The surface this nanobody covers belongs to a bacterial helix-turn-helix protein, and it takes in an exposed strand, the loops nearby and part of the adjoining helices. All structures and binding outcomes here come from calculation, and none from experiment. Residues are numbered sequentially along each chain, without an antibody numbering scheme.

Target: MPAKIEIDPYILDTLMRDLVGHDHRPSAYLVYLALVADAVNGRSTLSHAELAGRTGLSKRAVQDALRHLAGRGLVIVTRTHRTEPAVVEPRFPWRERRGTSAG

Starting nanobody: EVQLLESGGGLVQPGGSLRLSCAASGRTFSISVMGWFRQAPGKGREFVATIWRSGGGTYYGDSVKGRFTISRDNSKNTAYLQMNSLRAEDTAVYYCAALRGWADDITRPEEYDYWGQGTQVTVSS

Predicted starting complex, target first:
Amino acid sequence: MPAKIEIDPYILDTLMRDLVGHDHRPSAYLVYLALVADAVNGRSTLSHAELAGRTGLSKRAVQDALRHLAGRGLVIVTRTHRTEPAVVEPRFPWRERRGTSAG
Amino acid sequence: EVQLLESGGGLVQPGGSLRLSCAASGRTFSISVMGWFRQAPGKGREFVATIWRSGGGTYYGDSVKGRFTISRDNSKNTAYLQMNSLRAEDTAVYYCAALRGWADDITRPEEYDYWGQGTQVTVSS
């Protein structure tokens, strides 16, 4: 019960194939999952080092994954100031486009 | 693209209040952060406040903290700036701004992708 995380089926059924297969970016998929699992009120404050630890990726691979995800509109990465930790908001663009027309 | 339209500016006495609105239209699903900047004559754009789409996170510039409150109505794609205890130094053109993906410093105007035309706020006796 409290130890469960709900995952939108789109992430498993469609986004995985898109990021891993089409984009050849399995690291982006792994980072996206880690962010969705960590997010509280839609935002994650995991550092690049913490993301690396959770995914098994290098810090460089995490940074590259985040940039790819941002370019795809799947995350927003913001800092209040350059010296502050980043805040990452995972996005779900298929929900916004699936509105009234989704089956 | 995204269009931003500010409203609610005007003339108000010191100590008074105003509420600014910023309505977003177009591809608004791409906007993650909305914020307000202000520009007094002869000065650069000063950060006022920002609000994240998710989680209701907010951040305020030091000069307005405690007096201004930013909020949003996601159903209307509208951000609001409630300005209380207004002072003469709050006189400026207030600009709504929005960004899509990556900002290394949300307090810097160059990080924002979309801008409104501005609304004048004048605090005077």

The starting design is the current lead for the first trial, A103→Y. This CDR3 alanine hydrogen-bonds, backbone to backbone, with the target's V77 and R79. The variant's predicted affinity is far lower, and no reliable pose emerges. A large ring probably cannot fit where the two backbones run so close.

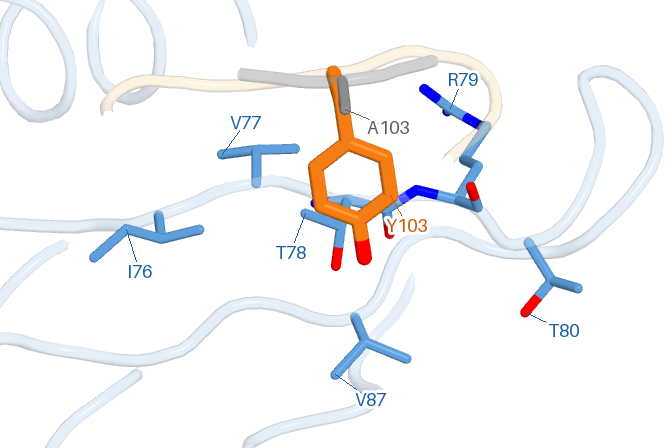
A103→Y is overlaid on the earlier pose near target V77, T78 and R79, with the old side chain gray, the new one orange and target residues blue. Each close-up shows one of several predicted models, with close polar atoms joined by dashes; the text follows the consensus of the predictions, so the two can differ.

The next trial pairs S54→N with Y59→G in CDR2. The serine touches target G42 and hydrogen-bonds to E89, while the tyrosine rests on target T80 and bonds to H81. With both mutations, the binder is predicted to grip far worse. Its placement is uncertain; losing the ring is a plausible cause, but the two effects cannot be separated.

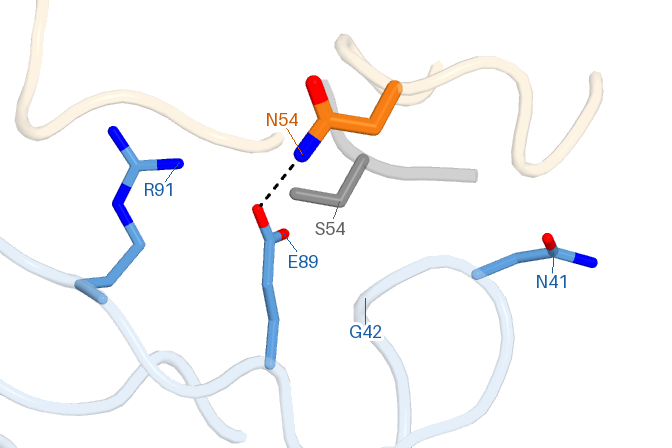
S54→N is shown with target N41, G42, E89 and R91.

L99→I and R108→K are tried together in CDR3. The leucine grazes target T78, and the arginine lies near the like-charged target R82. Computed binding is stronger, and this variant becomes the current lead. I99 settles against T78, K108 makes no lasting contact, and binder D104 gains a salt bridge to R82. Closer packing, reduced repulsion or both may be responsible.

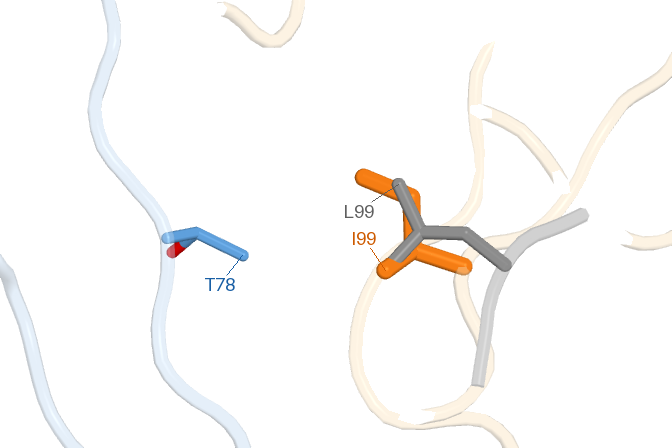
L99→I is shown beside target T78.

I31→T is then combined with I106→T. Binder I31 has no regular partner, whereas I106 lies against target T80 and forms backbone hydrogen bonds with R79 and T80. The model says the pair greatly weakens the interface, and it finds no dependable pose. Position 106 is the likelier culprit, given its direct contacts.

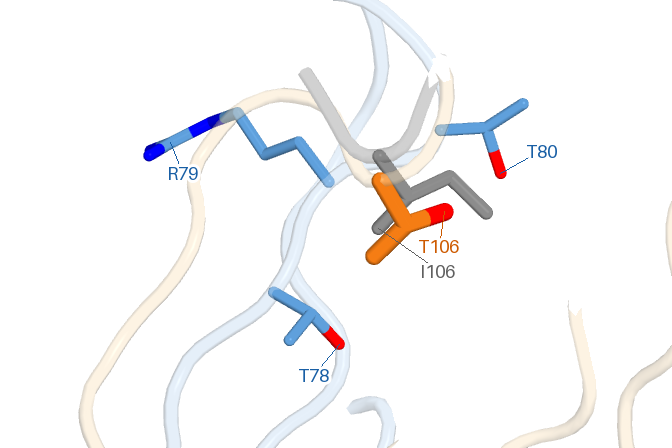
I106→T is overlaid on the earlier pose beside target T78, R79 and T80.

F29→D alters a CDR1 residue whose ring lies against target P93 and E96 and whose backbone bonds to R91. The predicted grip is far looser, with no settled pose. Aspartate removes a broad nonpolar surface and would bring negative charge near E96, both likely penalties.

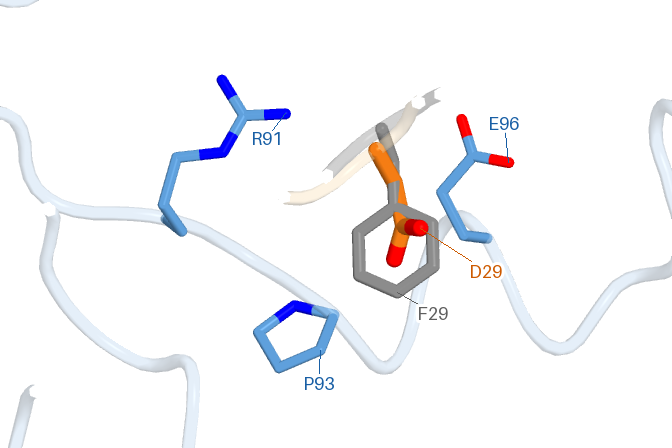
F29→D is overlaid on the earlier pose near target R91, P93 and E96.

S30→I replaces a serine that only brushes target I76 and R91. Predicted affinity is about the same, and the current lead stands. The isoleucine merely skims I76, so its extra hydrophobic surface apparently finds little to cover.

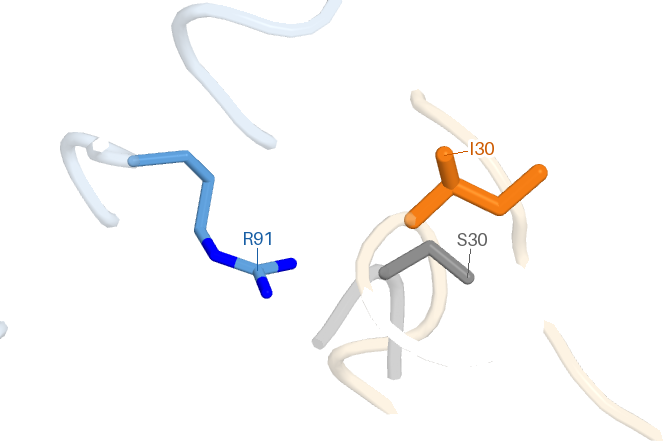
S30→I is shown near target R91.

Another trial joins S54→Y and Y59→I. In the current lead, S54 touches target G42 and hydrogen-bonds with R43 and E89, and Y59 still engages T80 and H81. With these mutations, the binder is expected to grip worse. Y54 makes only glancing contacts, I59 keeps T80 but loses the H81 bond, and binder G55 loses its backbone bond to target N41. These missing polar links could explain the decline.

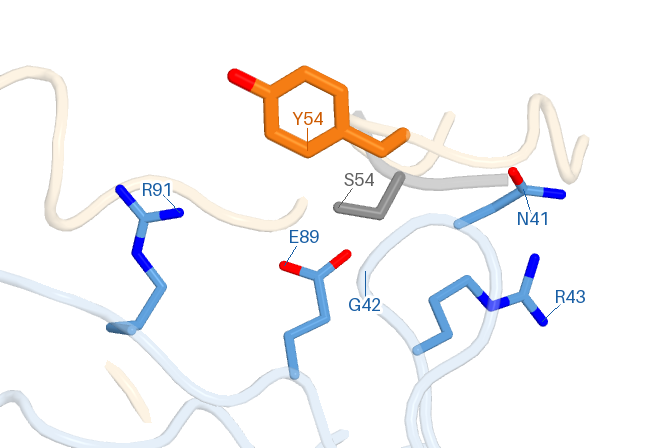
S54→Y is shown with target N41, G42, R43, E89 and R91.

F29→D returns alongside D104→V. The phenylalanine covers target P93 and E96; the aspartate forms salt bridges with target R79 and R82 and a backbone bond with R82. Modelled binding is far weaker, without a trustworthy pose. Valine cannot form salt bridges, but F29→D is so damaging alone that the cost of D104→V remains unknown.

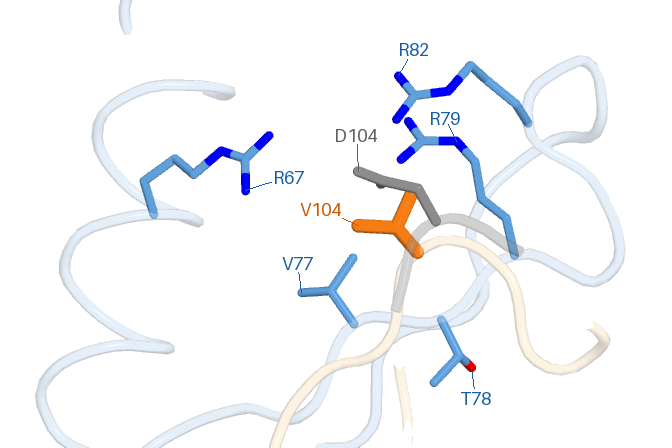
D104→V is overlaid on the earlier pose near target R67, R79 and R82.

I106→T is now tried alone, at the residue that lies on target T80 and pairs with the backbone of R79 and T80. The model says it severely weakens the interface, again leaving the pose unresolved. This mutation therefore suffices for a loss like that seen with I31→T included. Threonine keeps the branching but is smaller and polar, which suggests that isoleucine's nonpolar fit supports the backbone pairing.

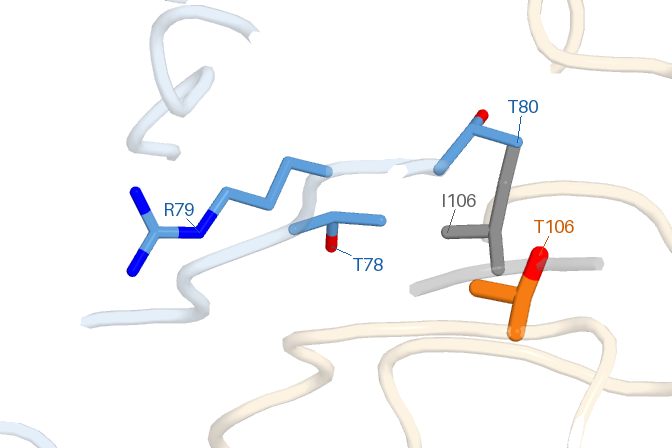
I106→T is shown with target T78, R79 and T80.

G101→S adds a side chain to a CDR3 residue whose only contact is a backbone bond to target V77. The predicted grip is tighter, making this the current lead. Serine keeps that bond and reaches target A70, probably filling a small gap, and it may also steady the loop. The gain comes even though binder S54 loses contact with G42 and binder G55 its bond to N41.

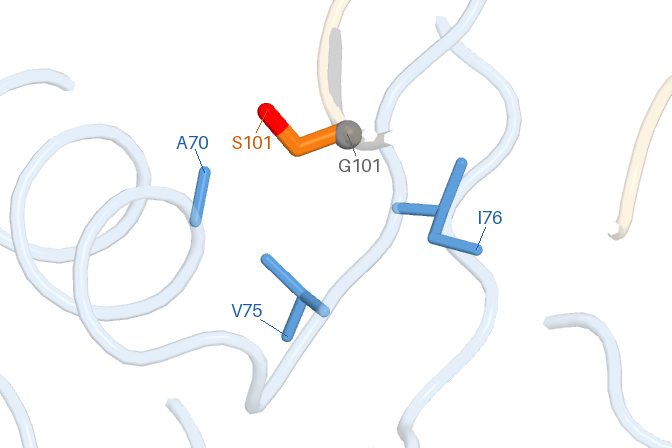
G101→S is shown with target A70, V75 and I76.

W52→Y is paired with I106→L. The tryptophan hydrogen-bonds to target T78, and the isoleucine holds its place along R79 and T80. Predicted affinity is much lower. Yet Y52 keeps the T78 bond and touches target R43 and V87, while L106 keeps the backbone bonds and lies against T78, R79 and T80. The contacts do not explain the drop, and neither mutation can be singled out.

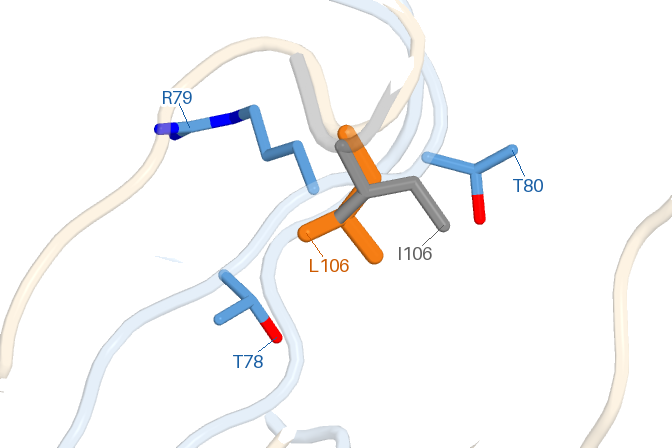
I106→L is shown beside target T78, R79 and T80.

Y59→I, taken by itself, replaces a ring that rests on target T80 and H81 and hydrogen-bonds to the latter. With it, the binder is predicted to grip worse. I59 retains only T80, and a new contact between binder I106 and target T78 fails to compensate. Reaching H81 seems to require tyrosine's length and hydroxyl.

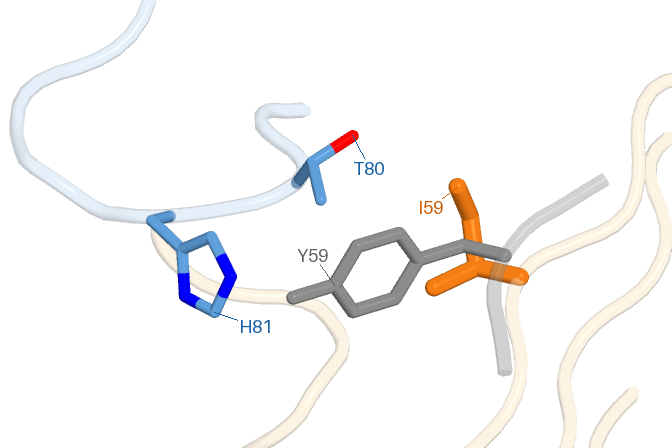
Y59→I is shown with target T80 and H81.

S101→Y enlarges the residue that touches target A70 and bonds to the backbone of V77. Computed binding is weaker than that of the current lead. Tyrosine preserves both interactions and adds target G73, so lost contacts are not the explanation. With serine outperforming both glycine and tyrosine, the space probably suits a small side chain.

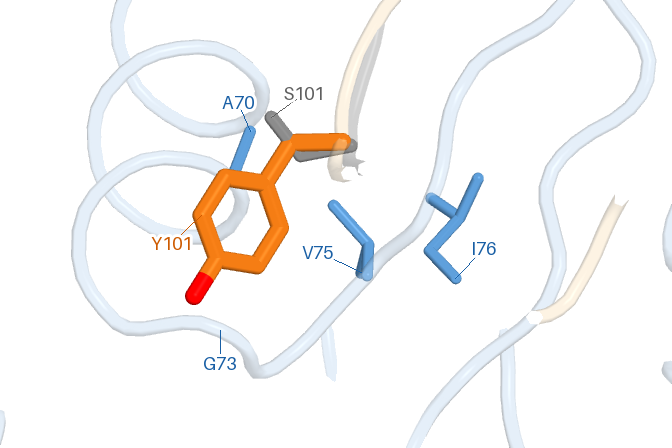
S101→Y is shown with target A70, G73, V75 and I76.

F29→Y comes together with A103→T. Here F29 lies against target R91 and E96, and A103 pairs with the backbone of V77 and R79. The model says the interface is much weakened. Both positions keep their backbone bonds; Y29 rests on P93 and E96, and T103 presses on T78. Elsewhere, binder S32 loses a hydrogen bond to target E89, and Y59 packs less closely on H81. Crowding at 103 would fit the earlier tyrosine result, although F29→Y may contribute.

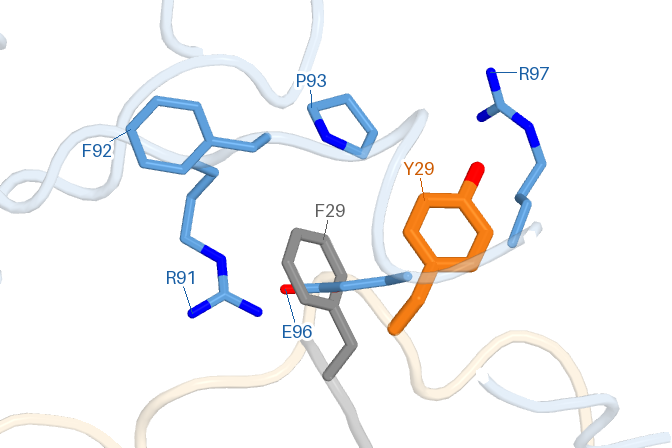
F29→Y is shown with target R91, P93 and E96.

S54→N is next combined with D105→T. The serine now hydrogen-bonds with target N41 and R43, and the aspartate rests on target H81. The predicted grip is looser than before. Both replacements only skim the target, binder Y59 loses its packing on H81, and binder E111 loses a salt bridge to R82. Either mutation could underlie this loosening.

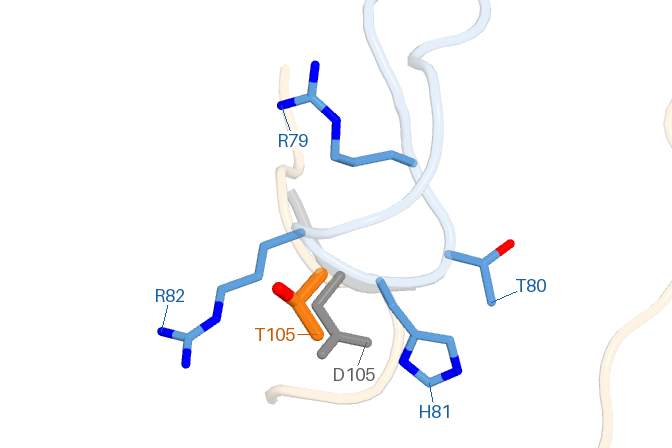
D105→T is shown with target R79, T80, H81 and R82.

R27→T and S32→E both fall in CDR1. The arginine has no persistent target contact, while the serine touches target I76 and hydrogen-bonds to E89. Predicted affinity is higher, and the variant becomes the current lead. T27 stays uninvolved; E32 keeps I76 and forms a salt bridge with target R91, despite lying near the like-charged E89. Binder S30 gains a backbone bond to E96 as F29 loses its own to R91. The salt bridge is an appealing explanation, but neither mutation is tested alone.

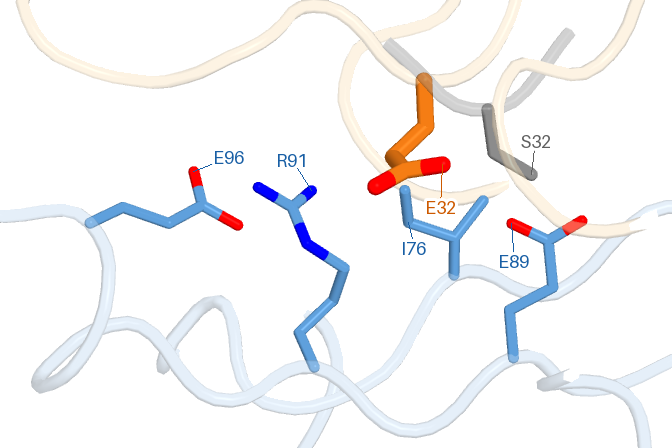
S32→E is shown with target I76, E89, R91 and E96.

A103→Y and I106→N change residues that pair with the target backbone at V77, R79 and T80, with I106 also covering T78 and T80. With both, the binder is expected to grip far worse, and no credible pose is found. A103→Y is highly damaging alone, so asparagine's share cannot be judged.

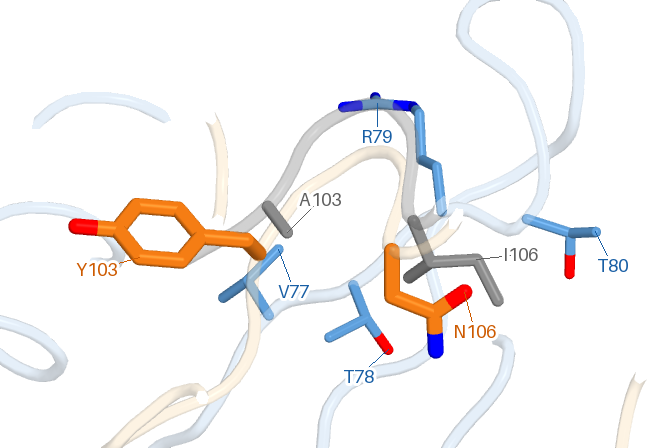
A103→Y and I106→N are overlaid on the earlier pose along target V77, T78, R79 and T80.

The best design overall carries R27→T, S32→E, L99→I, G101→S and R108→K. It has a confidently modelled interface and is predicted to bind far better than the starting nanobody.

Final nanobody: EVQLLESGGGLVQPGGSLRLSCAASGTTFSIEVMGWFRQAPGKGREFVATIWRSGGGTYYGDSVKGRFTISRDNSKNTAYLQMNSLRAEDTAVYYCAAIRSWADDITKPEEYDYWGQGTQVTVSS

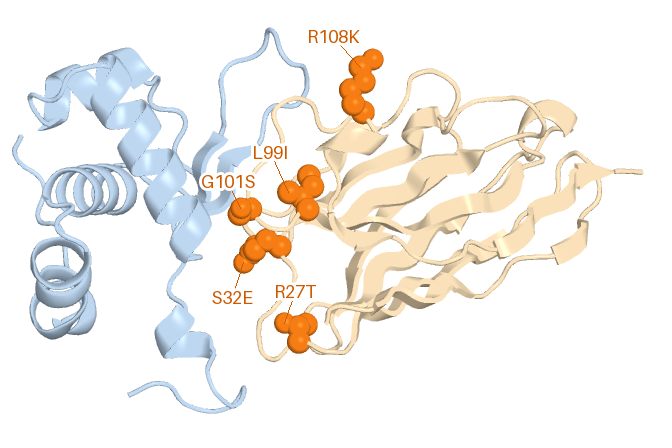
The final complex is shown with the target pale blue, the binder pale orange and the side chains that differ from the start as orange spheres.

The predictions favor a binder whose CDR3 runs closely along the target backbone from V77 to R82, with serine at 101 beside target A70, alanine at 103 and isoleucine at 106 against T78 and T80. Binder W102, never varied, covers the helix from Q63 to A70. In CDR2, tyrosine is preferred at 59 for reaching target H81, and the best design retains W52, bonded to T78, and S54. It also meets the target's arginines with acidic side chains: D104 at R79, E111 at R82 and E32 at R91.

The changes to avoid, on these predictions, are a bulky ring at 101 or 103, threonine at 106, isoleucine at 59 and aspartate at 29, even though F29 is not among the final design's main contacts. Added contacts alone are a poor guide, since several variants touch more of the target yet are computed to bind it less well.